User: The target is a YlbF family regulator from Bacillota, with this sequence: MDLVSKARELGIEISKSDKFIEYKNLYNQVYKDEKNKEMIDDFRKKVVDYQLNYANKGKESEEELKKLENLQNIMMMNQDLGKFLIAETNFSIELKDIYEAIEKELELE

The starting binder is an antibody Fv: VH: QITLKESGPTLVKPTQTLTLTCTFSGFSLGTDNTYISWIRQPPGKALEWLALIYNQDYKLNNPSLKSRLTVTKDTSKNQVVLTMTNMDPVDTATYYCARYNGTWYIDYWGQGTLVTVSS VL: DIQMTQSPSSLSTSVGDRVTITCRASQGIKNYLAWYQQKPGKAPKLLIYEASNLQSGVASRFSGSGSGTDFTFTISSLQPEDVATYFCQQDQMAPWTFGQGTKLEIK

Structure prediction before any mutation:
């Protein structure tokens, strides 16, 4: 079995995990509402922009971090958005753990 | 068995800071999409939601009390702490801590503690 | 803030009677509504969640219905142990707000 085929098998198993199923269900639920979709997409863009302009350059902006915190708080006030943000975080942690397990096998020593 | 119990002072003077502790057992905060919430009930009045916490990254205060409330957690002790500054006689109420079980419904409540604010 | 208005504020009726309590939201809350029972000196107890779902361990004589802004809570046949205050809570949008309650008594 080639490496791409093994990767597809892993993807199938990830898609069966409780965290992915919850994330997917809440994603589909939230993205049906155009206003919710726009708010989530805007928040994601601002997080990426902060990462590129500050964090990746070893910089910090208290003003920009406060803006991100305020937007997160607004989204948490809505049950649909709040549940989705938490589910996304939980699934992101699962993916990080999986990626770290793969990296451990790729150590050059 | 899931339990929650509020502890702290029952009498506070106006302008003082109230600190209440919720000690819980039978579940872990942050592992099952559960939240701890603080809710109060003034005598003979409707319940009022105060704050919630899932972890240090996700917490929310009632906007009407935002600057007065701080919620923190100590996962090693299964405790959540509410701090409310500048207490006034209108803040006299029974204070509850409560659990949401992966949805925004409160499925378990603490027994409540009456806090009286009086000179 | 979403205002929750309950009706009636109090009700006195007989054992075996059908009890109906209504709750109206000031704006749409989908089915994000819960019903609670509170006895004097006690913490509230969840009866109904998501407008119509019966919480585990709750008697089947309790039921709920509605969506959007208008919701109904029903006790099909009132029992002596049902004497309590009942109230709704919306959980669509923080601050999560509660109805003022309906005090239920037996004649």
């Amino acid at each position: 079995m080639d490496l791409v085929s093994k990767a597809r098998e892993l993807g199938i198993e990830i898609s069966k995990s409780d965290k992915f199923i919850e994330y997917k269900n809440l994603y589909n639920q939230v993205y049906k509402d155009e206003k919710n979709k726009e708010m989530i997409d805007d928040f994601r863009k601002k997080v990426v922009d902060y990462q590129l302009n500050y964090a990746n350059k070893g910089k910090e902006s208290e003003e920009e971090l406060k803006k991100l915190e305020n937007l997160q708080n607004i989204m948490m006030m809505n049950q649909d958005l709040g549940k989705f943000l938490i589910a996304e975080t939980n699934f992101s942690i699962e993916l990080k753990d999986i990626y770290e397990a793969i990296e451990k096998e790729l150590e050059l020593e | 068995q899931i339990t929650l119990k509020e502890s702290g002072p029952t009498l506070v003077k106006p302008t003082q800071t109230l600190t209440l502790t919720c000690t819980f057992s039978g579940f872990s905060l942050g592992t099952d999409n559960t939240y701890i919430s603080w809710i109060r009930q003034p005598p003979g009045k409707a319940l009022e939601w105060l704050a919630l916490i899932y972890n240090q990254d996700y917490k929310l205060n009632n906007p009407s009390l935002k600057s007065r409330l701080t919620v923190t957690k100590d996962t090693s002790k299964n405790q959540v702490v509410l701090t409310m500054t500048n207490m006034d006689p209108v803040d006299t109420a029974t204070y509850y801590c409560a659990r949401y079980n992966g949805t925004w419904y409160i499925d378990y409540w603490g027994q409540g503690t009456l806090v009286t604010v009086s000179s | 803030d979403i205002q929750m208005t309950q009706s009636p504020s109090s009700l006195s009726t007989s054992v075996g009677d059908r009890v109906t309590i209504t709750c109206r939201a000031s704006q749409g809350i989908k089915n994000y509504l819960a019903w609670y029972q509170q006895k004097p000196g006690k913490a509230p107890k969840l009866l109904i969640y998501e407008a119509s779902n019966l919480q585990s361990g709750v008697a089947s004589r309790f039921s709920g219905s509605g969506s959007g802004t208008d919701f109904t809570f029903t006790i099909s046949s009132l029992q002596p142990e049902d004497v309590a205050t009942y109230f709704c809570q919306q959980d669509q949008m923080a601050p999560w707000t509660f109805g003022q309650g309906t005090k239920l008594e037996i004649k």

How does it sit on the target?

Model: All structures and binding outcomes here are computed, not measured. With each chain numbered sequentially, the Fv covers a mostly helical patch from target Q72 to N90. Heavy-chain Y35, Y54 and Y58 gather around target I86, while heavy-chain W104 lies across target Q79, G82 and K83. Light-chain CDR-L3 hydrogen-bonds to target M77 and Q79, largely through backbone atoms, and light-chain K30 forms a salt bridge with target D80.

User: The first round is light-chain Y32F, in CDR-L1. The tyrosine rests against target Q79 and D80 and hydrogen-bonds to D80. What happens?

Model: Predicted affinity falls sharply, and no reliable pose emerges. Phenylalanine lacks only the hydroxyl, which suggests that a polar tip matters beside these polar target residues.

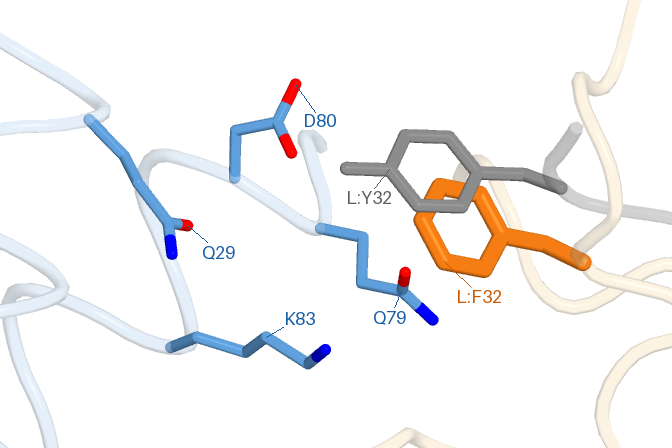
Light-chain Y32F near target Q79, D80 and K83, with the old side chain gray, the new one orange and target residues blue. Here and below, any dashes link polar atoms that lie close in one sampled model; only those that persist from model to model count as bonds in the text.

User: What about heavy-chain W104M, in CDR-H3? The tryptophan contacts target Q79, G82 and K83 and hydrogen-bonds to the Q79 backbone.

Model: It ranks about the same, so the starting design remains the current lead. Methionine keeps only the packing against Q79. A long, flexible, nonpolar side chain may be an adequate stand-in even without the hydrogen bond.

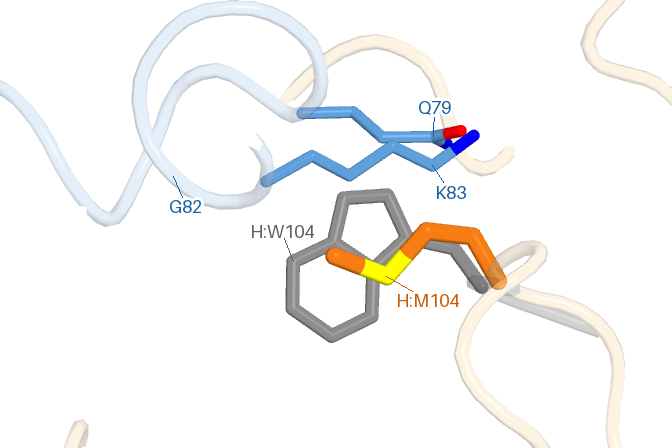
Heavy-chain W104M with target Q79, G82 and K83.

User: In the same loop, heavy-chain T103 grazes target K83, and heavy-chain Y105 has no consistent target contact. How does T103N+Y105T fare?

Model: Predicted affinity increases, and this variant becomes the current lead. N103 brushes target Q79 and K83, while T105 stays off the target. Such faint contacts do not explain the gain, and neither substitution can be credited alone.

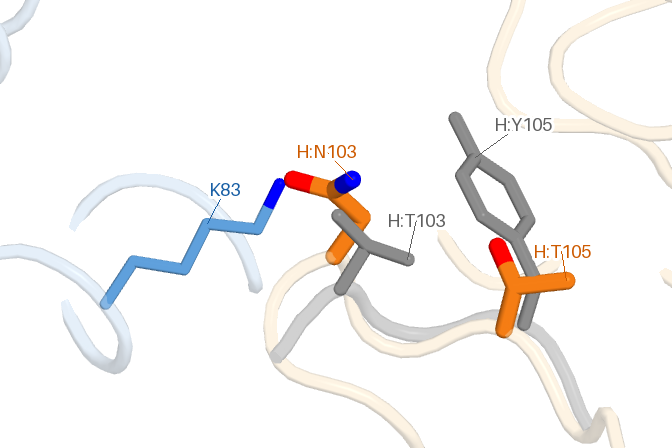
Heavy-chain T103N+Y105T with target K83.

User: In this lead, heavy-chain W104 touches target M76, Q79, G82 and K83. What does W104Y do?

Model: Predicted affinity is essentially unchanged, and tryptophan stays. Tyrosine contacts Q79 and K83 but not M76 or G82. Its ring and polar tip may suit this partly polar surface well enough to compensate.

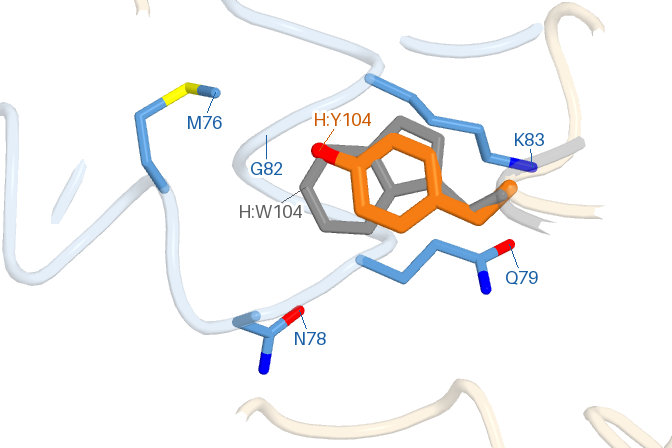
Heavy-chain W104Y among target M76, Q79, G82 and K83.

User: And light-chain Y32K, replacing the tyrosine that contacts target Q79 and bonds to D80?

Model: The ranking holds level, so the current lead is kept. Lysine lies along target Q79 and hydrogen-bonds to it, and light-chain Q92 picks up a bond to target D80. These polar links plausibly replace the tyrosine's, though the nearby positive charge of target K83 may limit any benefit.

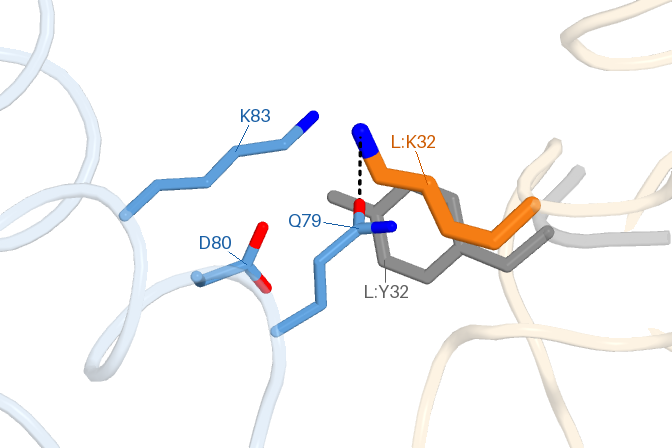
Light-chain Y32K beside target Q79, D80 and K83.

User: Next is heavy-chain Y58S+W104V. Y58, in CDR-H2, contacts target Q72, M76, I86 and T89, with a hydrogen bond to T89. W104 covers target M76, Q79, G82 and K83.

Model: The pair is strongly disfavored by the calculation, which cannot place the antibody with confidence. Shrinking two aromatic residues probably removes too much packing surface, but their separate costs cannot be told apart.

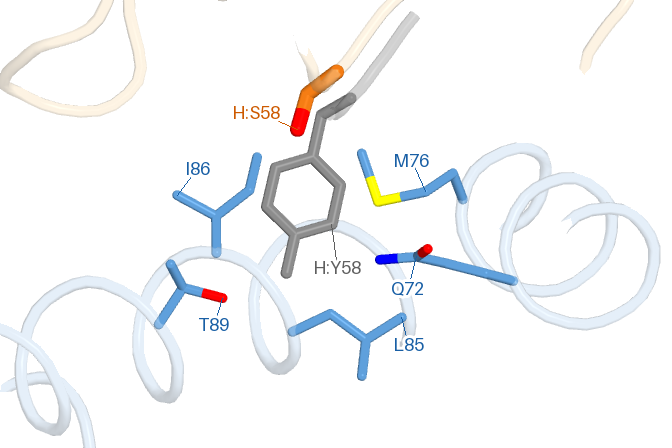
Heavy-chain Y58S with target Q72, M76, I86 and T89.

User: Heavy-chain Y54, also in CDR-H2, leans on target I86 and hydrogen-bonds to target N90 in the current lead. How does Y54F compare?

Model: It ranks higher and is carried forward. F54 contacts target M76 as well as I86. Heavy-chain Q56 now bonds to target N90 and touches target T89, where heavy-chain Y58 loses its packing. A fully nonpolar ring likely suits the methionine and isoleucine, while a neighbor takes over the polar role.

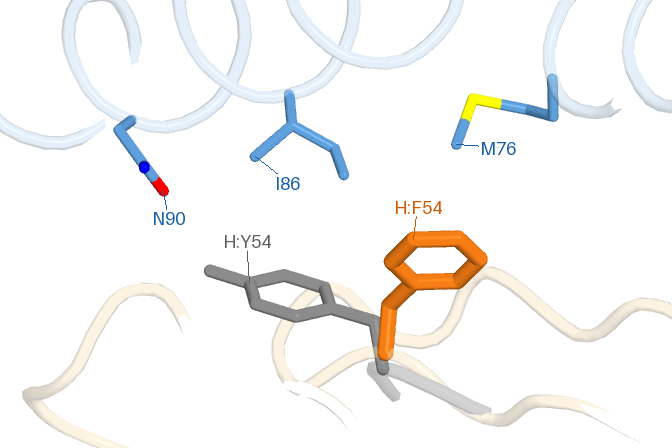
Heavy-chain Y54F near target M76, I86 and N90.

User: What of heavy-chain N61F? This CDR-H2 asparagine makes no lasting contact with the target.

Model: The substitution is predicted to stabilize the complex and joins the current lead. F61 does not engage the target either, although heavy-chain W104 gains contact with target M76 in this comparison. Any effect is probably indirect, perhaps through the way the loops sit.

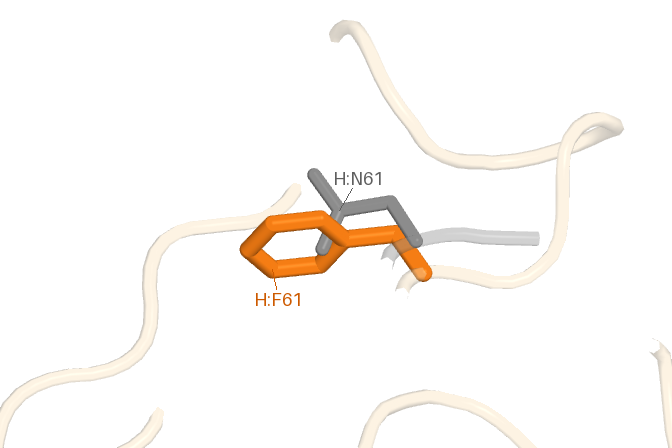
Heavy-chain N61F, with no target residue near enough to draw.

User: Light-chain A94, in CDR-L3, sits against target M77, and their backbones share a hydrogen bond. What happens with A94Y?

Model: Predicted affinity decreases steeply, and alanine stays. There is no trustworthy pose to inspect. Backbone pairing brings the chains close together, so there may be no room for a tyrosine ring.

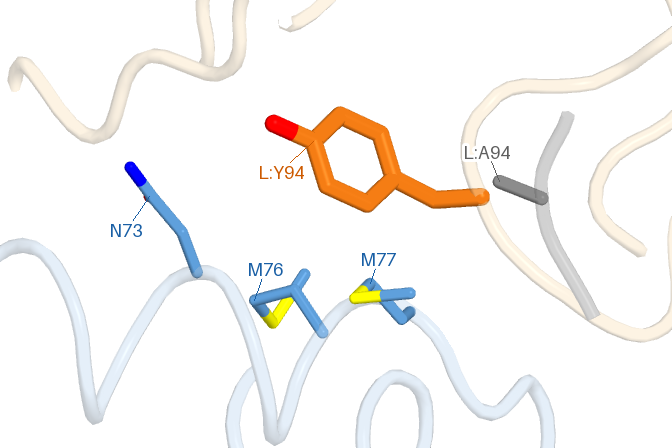
Light-chain A94Y beside target N73, M76 and M77.

User: Back at light-chain Y32, with its ring on target Q79 and D80 and its bond to D80, how does Y32W do?

Model: It ranks far lower, with no dependable binding pose. Tryptophan can donate a hydrogen bond, but from within a bulky, rigid ring system. With lysine tolerated and phenylalanine disfavored, the position seems to need a donor at the end of the side chain.

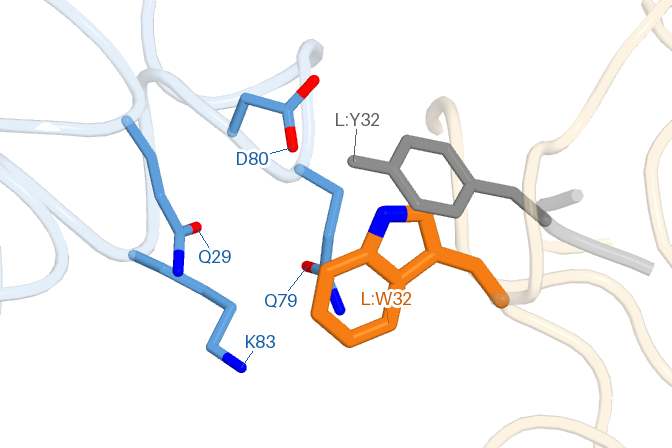
Light-chain Y32W near target Q79, D80 and K83.

User: What if heavy-chain W104F replaces the indole that spans target M76, Q79, G82 and K83?

Model: Predicted affinity falls. Phenylalanine keeps Q79 and G82 and reaches target I86, but loses M76 and K83. Methionine and tyrosine also shed contacts, in earlier leads, without a penalty, so contacts alone do not explain this result.

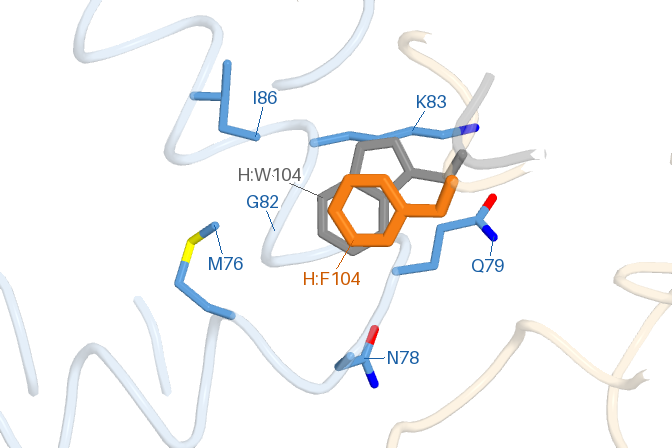
Heavy-chain W104F among target M76, Q79, G82, K83 and I86.

User: Heavy-chain Y35, in CDR-H1, rests on target I86. What does Y35I give?

Model: It is disfavored by the calculation. Isoleucine makes no stable target contact, heavy-chain Q56 slips off target T89, and heavy-chain W104 leaves target M76. The shorter, branched side chain probably lacks the ring's reach and supports the neighboring loops less well.

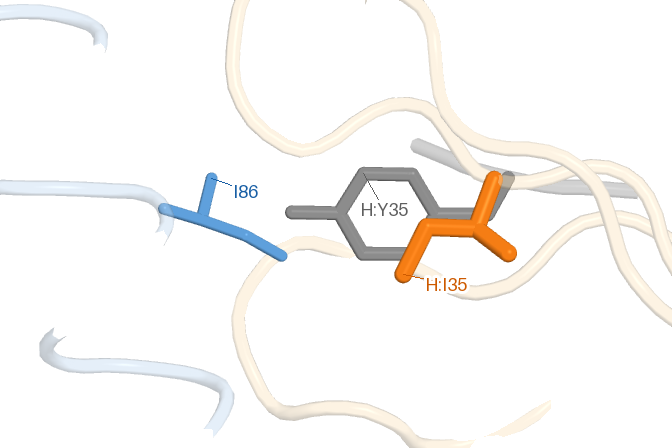
Heavy-chain Y35I with target I86.

User: And heavy-chain Y58V? Here the tyrosine lies against target Q72, M76 and I86 and bonds to target T89.

Model: This variant ranks lower than the current lead. Valine only skims M76, and heavy-chain Q56 loses its hold on target T89 and N90. Valine appears too short to span this stretch of helix, and it has no hydroxyl to offer T89.

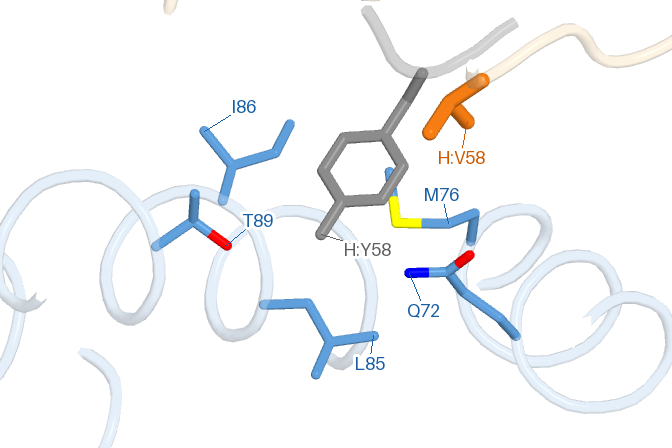
Heavy-chain Y58V near target Q72, M76, I86 and T89.

User: How about heavy-chain W104G, at the position that meets target M76, Q79, G82 and K83?

Model: It is predicted to destabilize the complex greatly. Glycine makes only glancing contact with Q79 and K83. Heavy-chain Y100 gains a hydrogen bond to target Q79, but light-chain D91 loses its backbone bond there, and heavy-chain Y58 comes off target M76 and I86. Removing the side chain likely leaves a gap and loosens the loop.

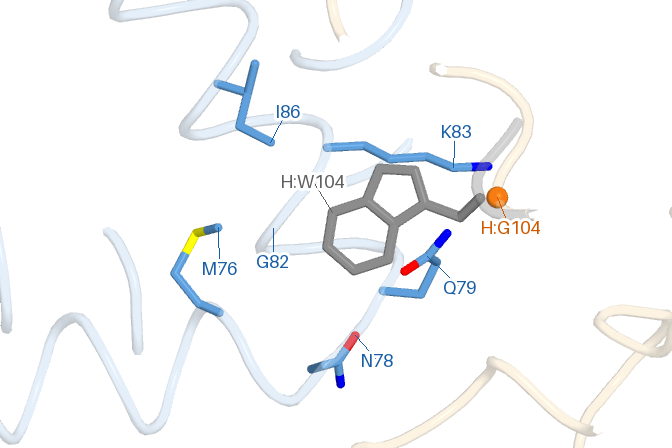
Heavy-chain W104G with target M76, Q79, G82 and K83.

User: The next round is heavy-chain N33H + light-chain K30N. N33, in CDR-H1, lightly brushes target E22, I86 and N90, while K30, in CDR-L1, has the salt bridge to target D80.

Model: Predicted affinity decreases by a wide margin. Heavy-chain H33 contacts I86 and bonds to N90, but light-chain N30 hardly reaches D80. Heavy-chain Q56 also loses its bond to target N90, and heavy-chain Y58 loses target I86 and T89. The missing charge pair, histidine displacing its neighbors, or both could be responsible.

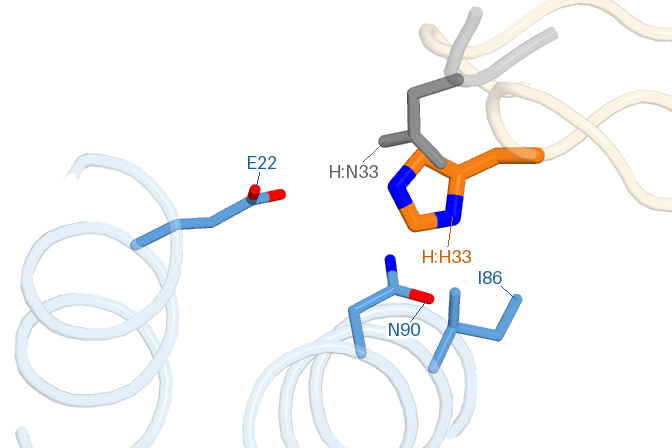
Heavy-chain N33H beside target E22, I86 and N90.

User: What does heavy-chain W104R do in place of the tryptophan on target M76, Q79, G82 and K83?

Model: The calculation strongly disfavors it. Arginine lies along target Q79, G82, K83 and I86 and hydrogen-bonds to Q79 and the M76 backbone. Light-chain E50 gains a salt bridge with target K83, and heavy-chain L60 reaches target N73. However, heavy-chain Q56 loses target T89 and N90, and heavy-chain Y58 loses target I86. Those losses, and the cost of burying a positive charge near a lysine, may outweigh the new contacts.

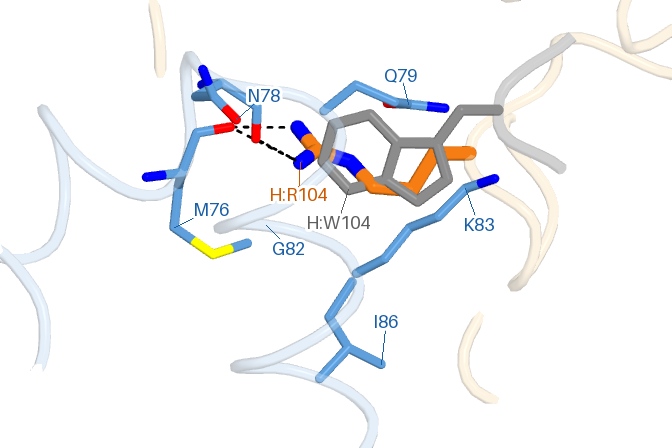
Heavy-chain W104R among target M76, Q79, G82, K83 and I86.

User: In CDR-H2, heavy-chain F54 contacts target M76 and I86, and heavy-chain L60 contacts target M76 and M77. How does F54Y+L60Y rank?

Model: Far lower, and its pose is uncertain. F54Y undoes an earlier gain, and a tyrosine at heavy-chain 60 may crowd the two methionines, though this round does not isolate either effect.

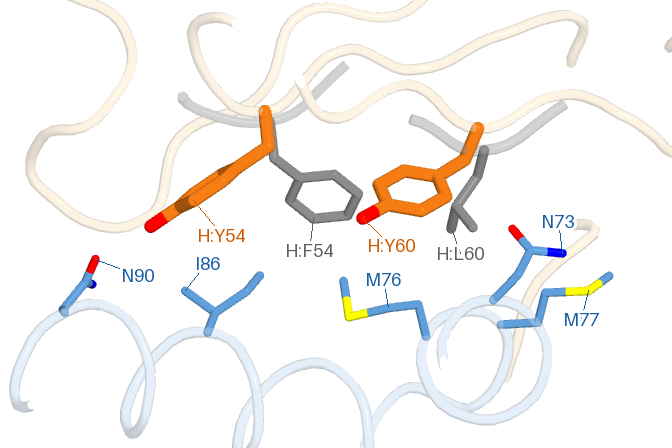
Heavy-chain F54Y+L60Y laid onto the earlier design's pose, with target M76, M77, I86 and N90.

User: Heavy-chain Y100, in CDR-H3, has no persistent target contact. What happens with Y100V?

Model: Predicted affinity rises, making this the current lead. Valine has no regular contact with the target either, so the interface offers no direct explanation. A smaller residue might help the loop settle.

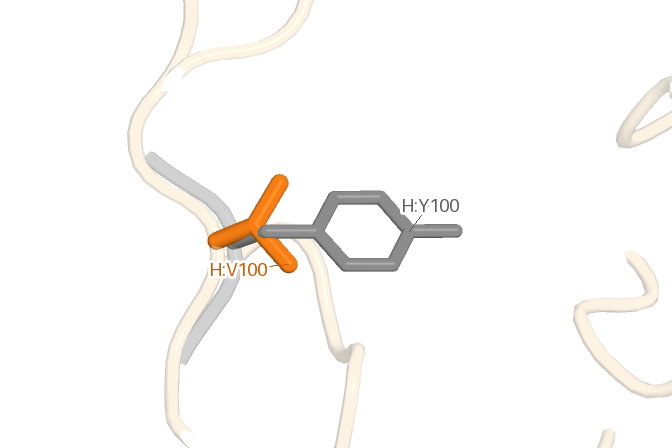
Heavy-chain Y100V, with no target residue close enough to show.

User: Which design ranks highest overall?

Model: The one carrying heavy-chain Y54F+N61F+Y100V+T103N+Y105T, with the light chain unchanged. It ranks far above the start and has a confidently predicted interface. Its sequence is: VH: QITLKESGPTLVKPTQTLTLTCTFSGFSLGTDNTYISWIRQPPGKALEWLALIFNQDYKLFNPSLKSRLTVTKDTSKNQVVLTMTNMDPVDTATYYCARVNGNWTIDYWGQGTLVTVSS VL: DIQMTQSPSSLSTSVGDRVTITCRASQGIKNYLAWYQQKPGKAPKLLIYEASNLQSGVASRFSGSGSGTDFTFTISSLQPEDVATYFCQQDQMAPWTFGQGTKLEIK

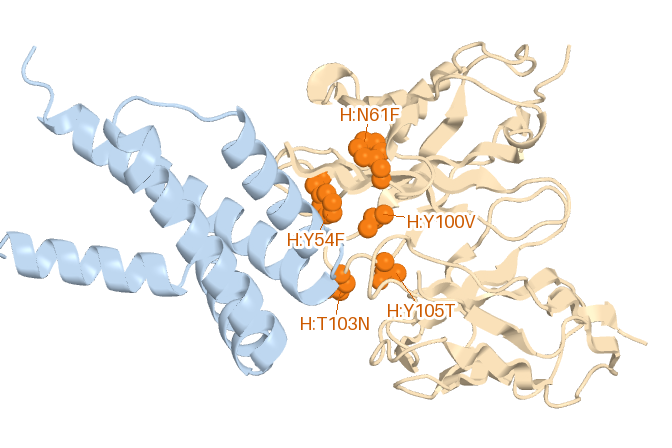
The whole final complex, with the target pale blue, the binder pale orange and side chains that differ from the start as orange spheres.

User: So what does this target want from a binder?

Model: The predictions favor aromatic and nonpolar side chains over target M76, M77 and I86, supplied by heavy-chain F54, Y58 and L60. At the edge of that patch, heavy-chain Y58 hydrogen-bonds to target T89, and heavy-chain N33 and Q56 to target N90. Heavy-chain 104 calls for a large, uncharged residue across target Q79 to K83. Nothing tried outranks tryptophan there, although methionine and tyrosine match it in earlier leads.

Around target Q79 and D80, the calculation prefers polar partners: the charge of light-chain K30, a donor at the tip of light-chain 32, and the CDR-L3 backbone, with small light-chain A94 against target M77. Positions with little or no target contact also count, as heavy-chain N61F, Y100V and the T103N+Y105T pair show.

The predictions argue against shrinking heavy-chain Y35 or Y58, placing glycine, arginine or, less severely, phenylalanine at heavy-chain 104, putting phenylalanine or tryptophan at light-chain 32, and adding a bulky ring at light-chain 94.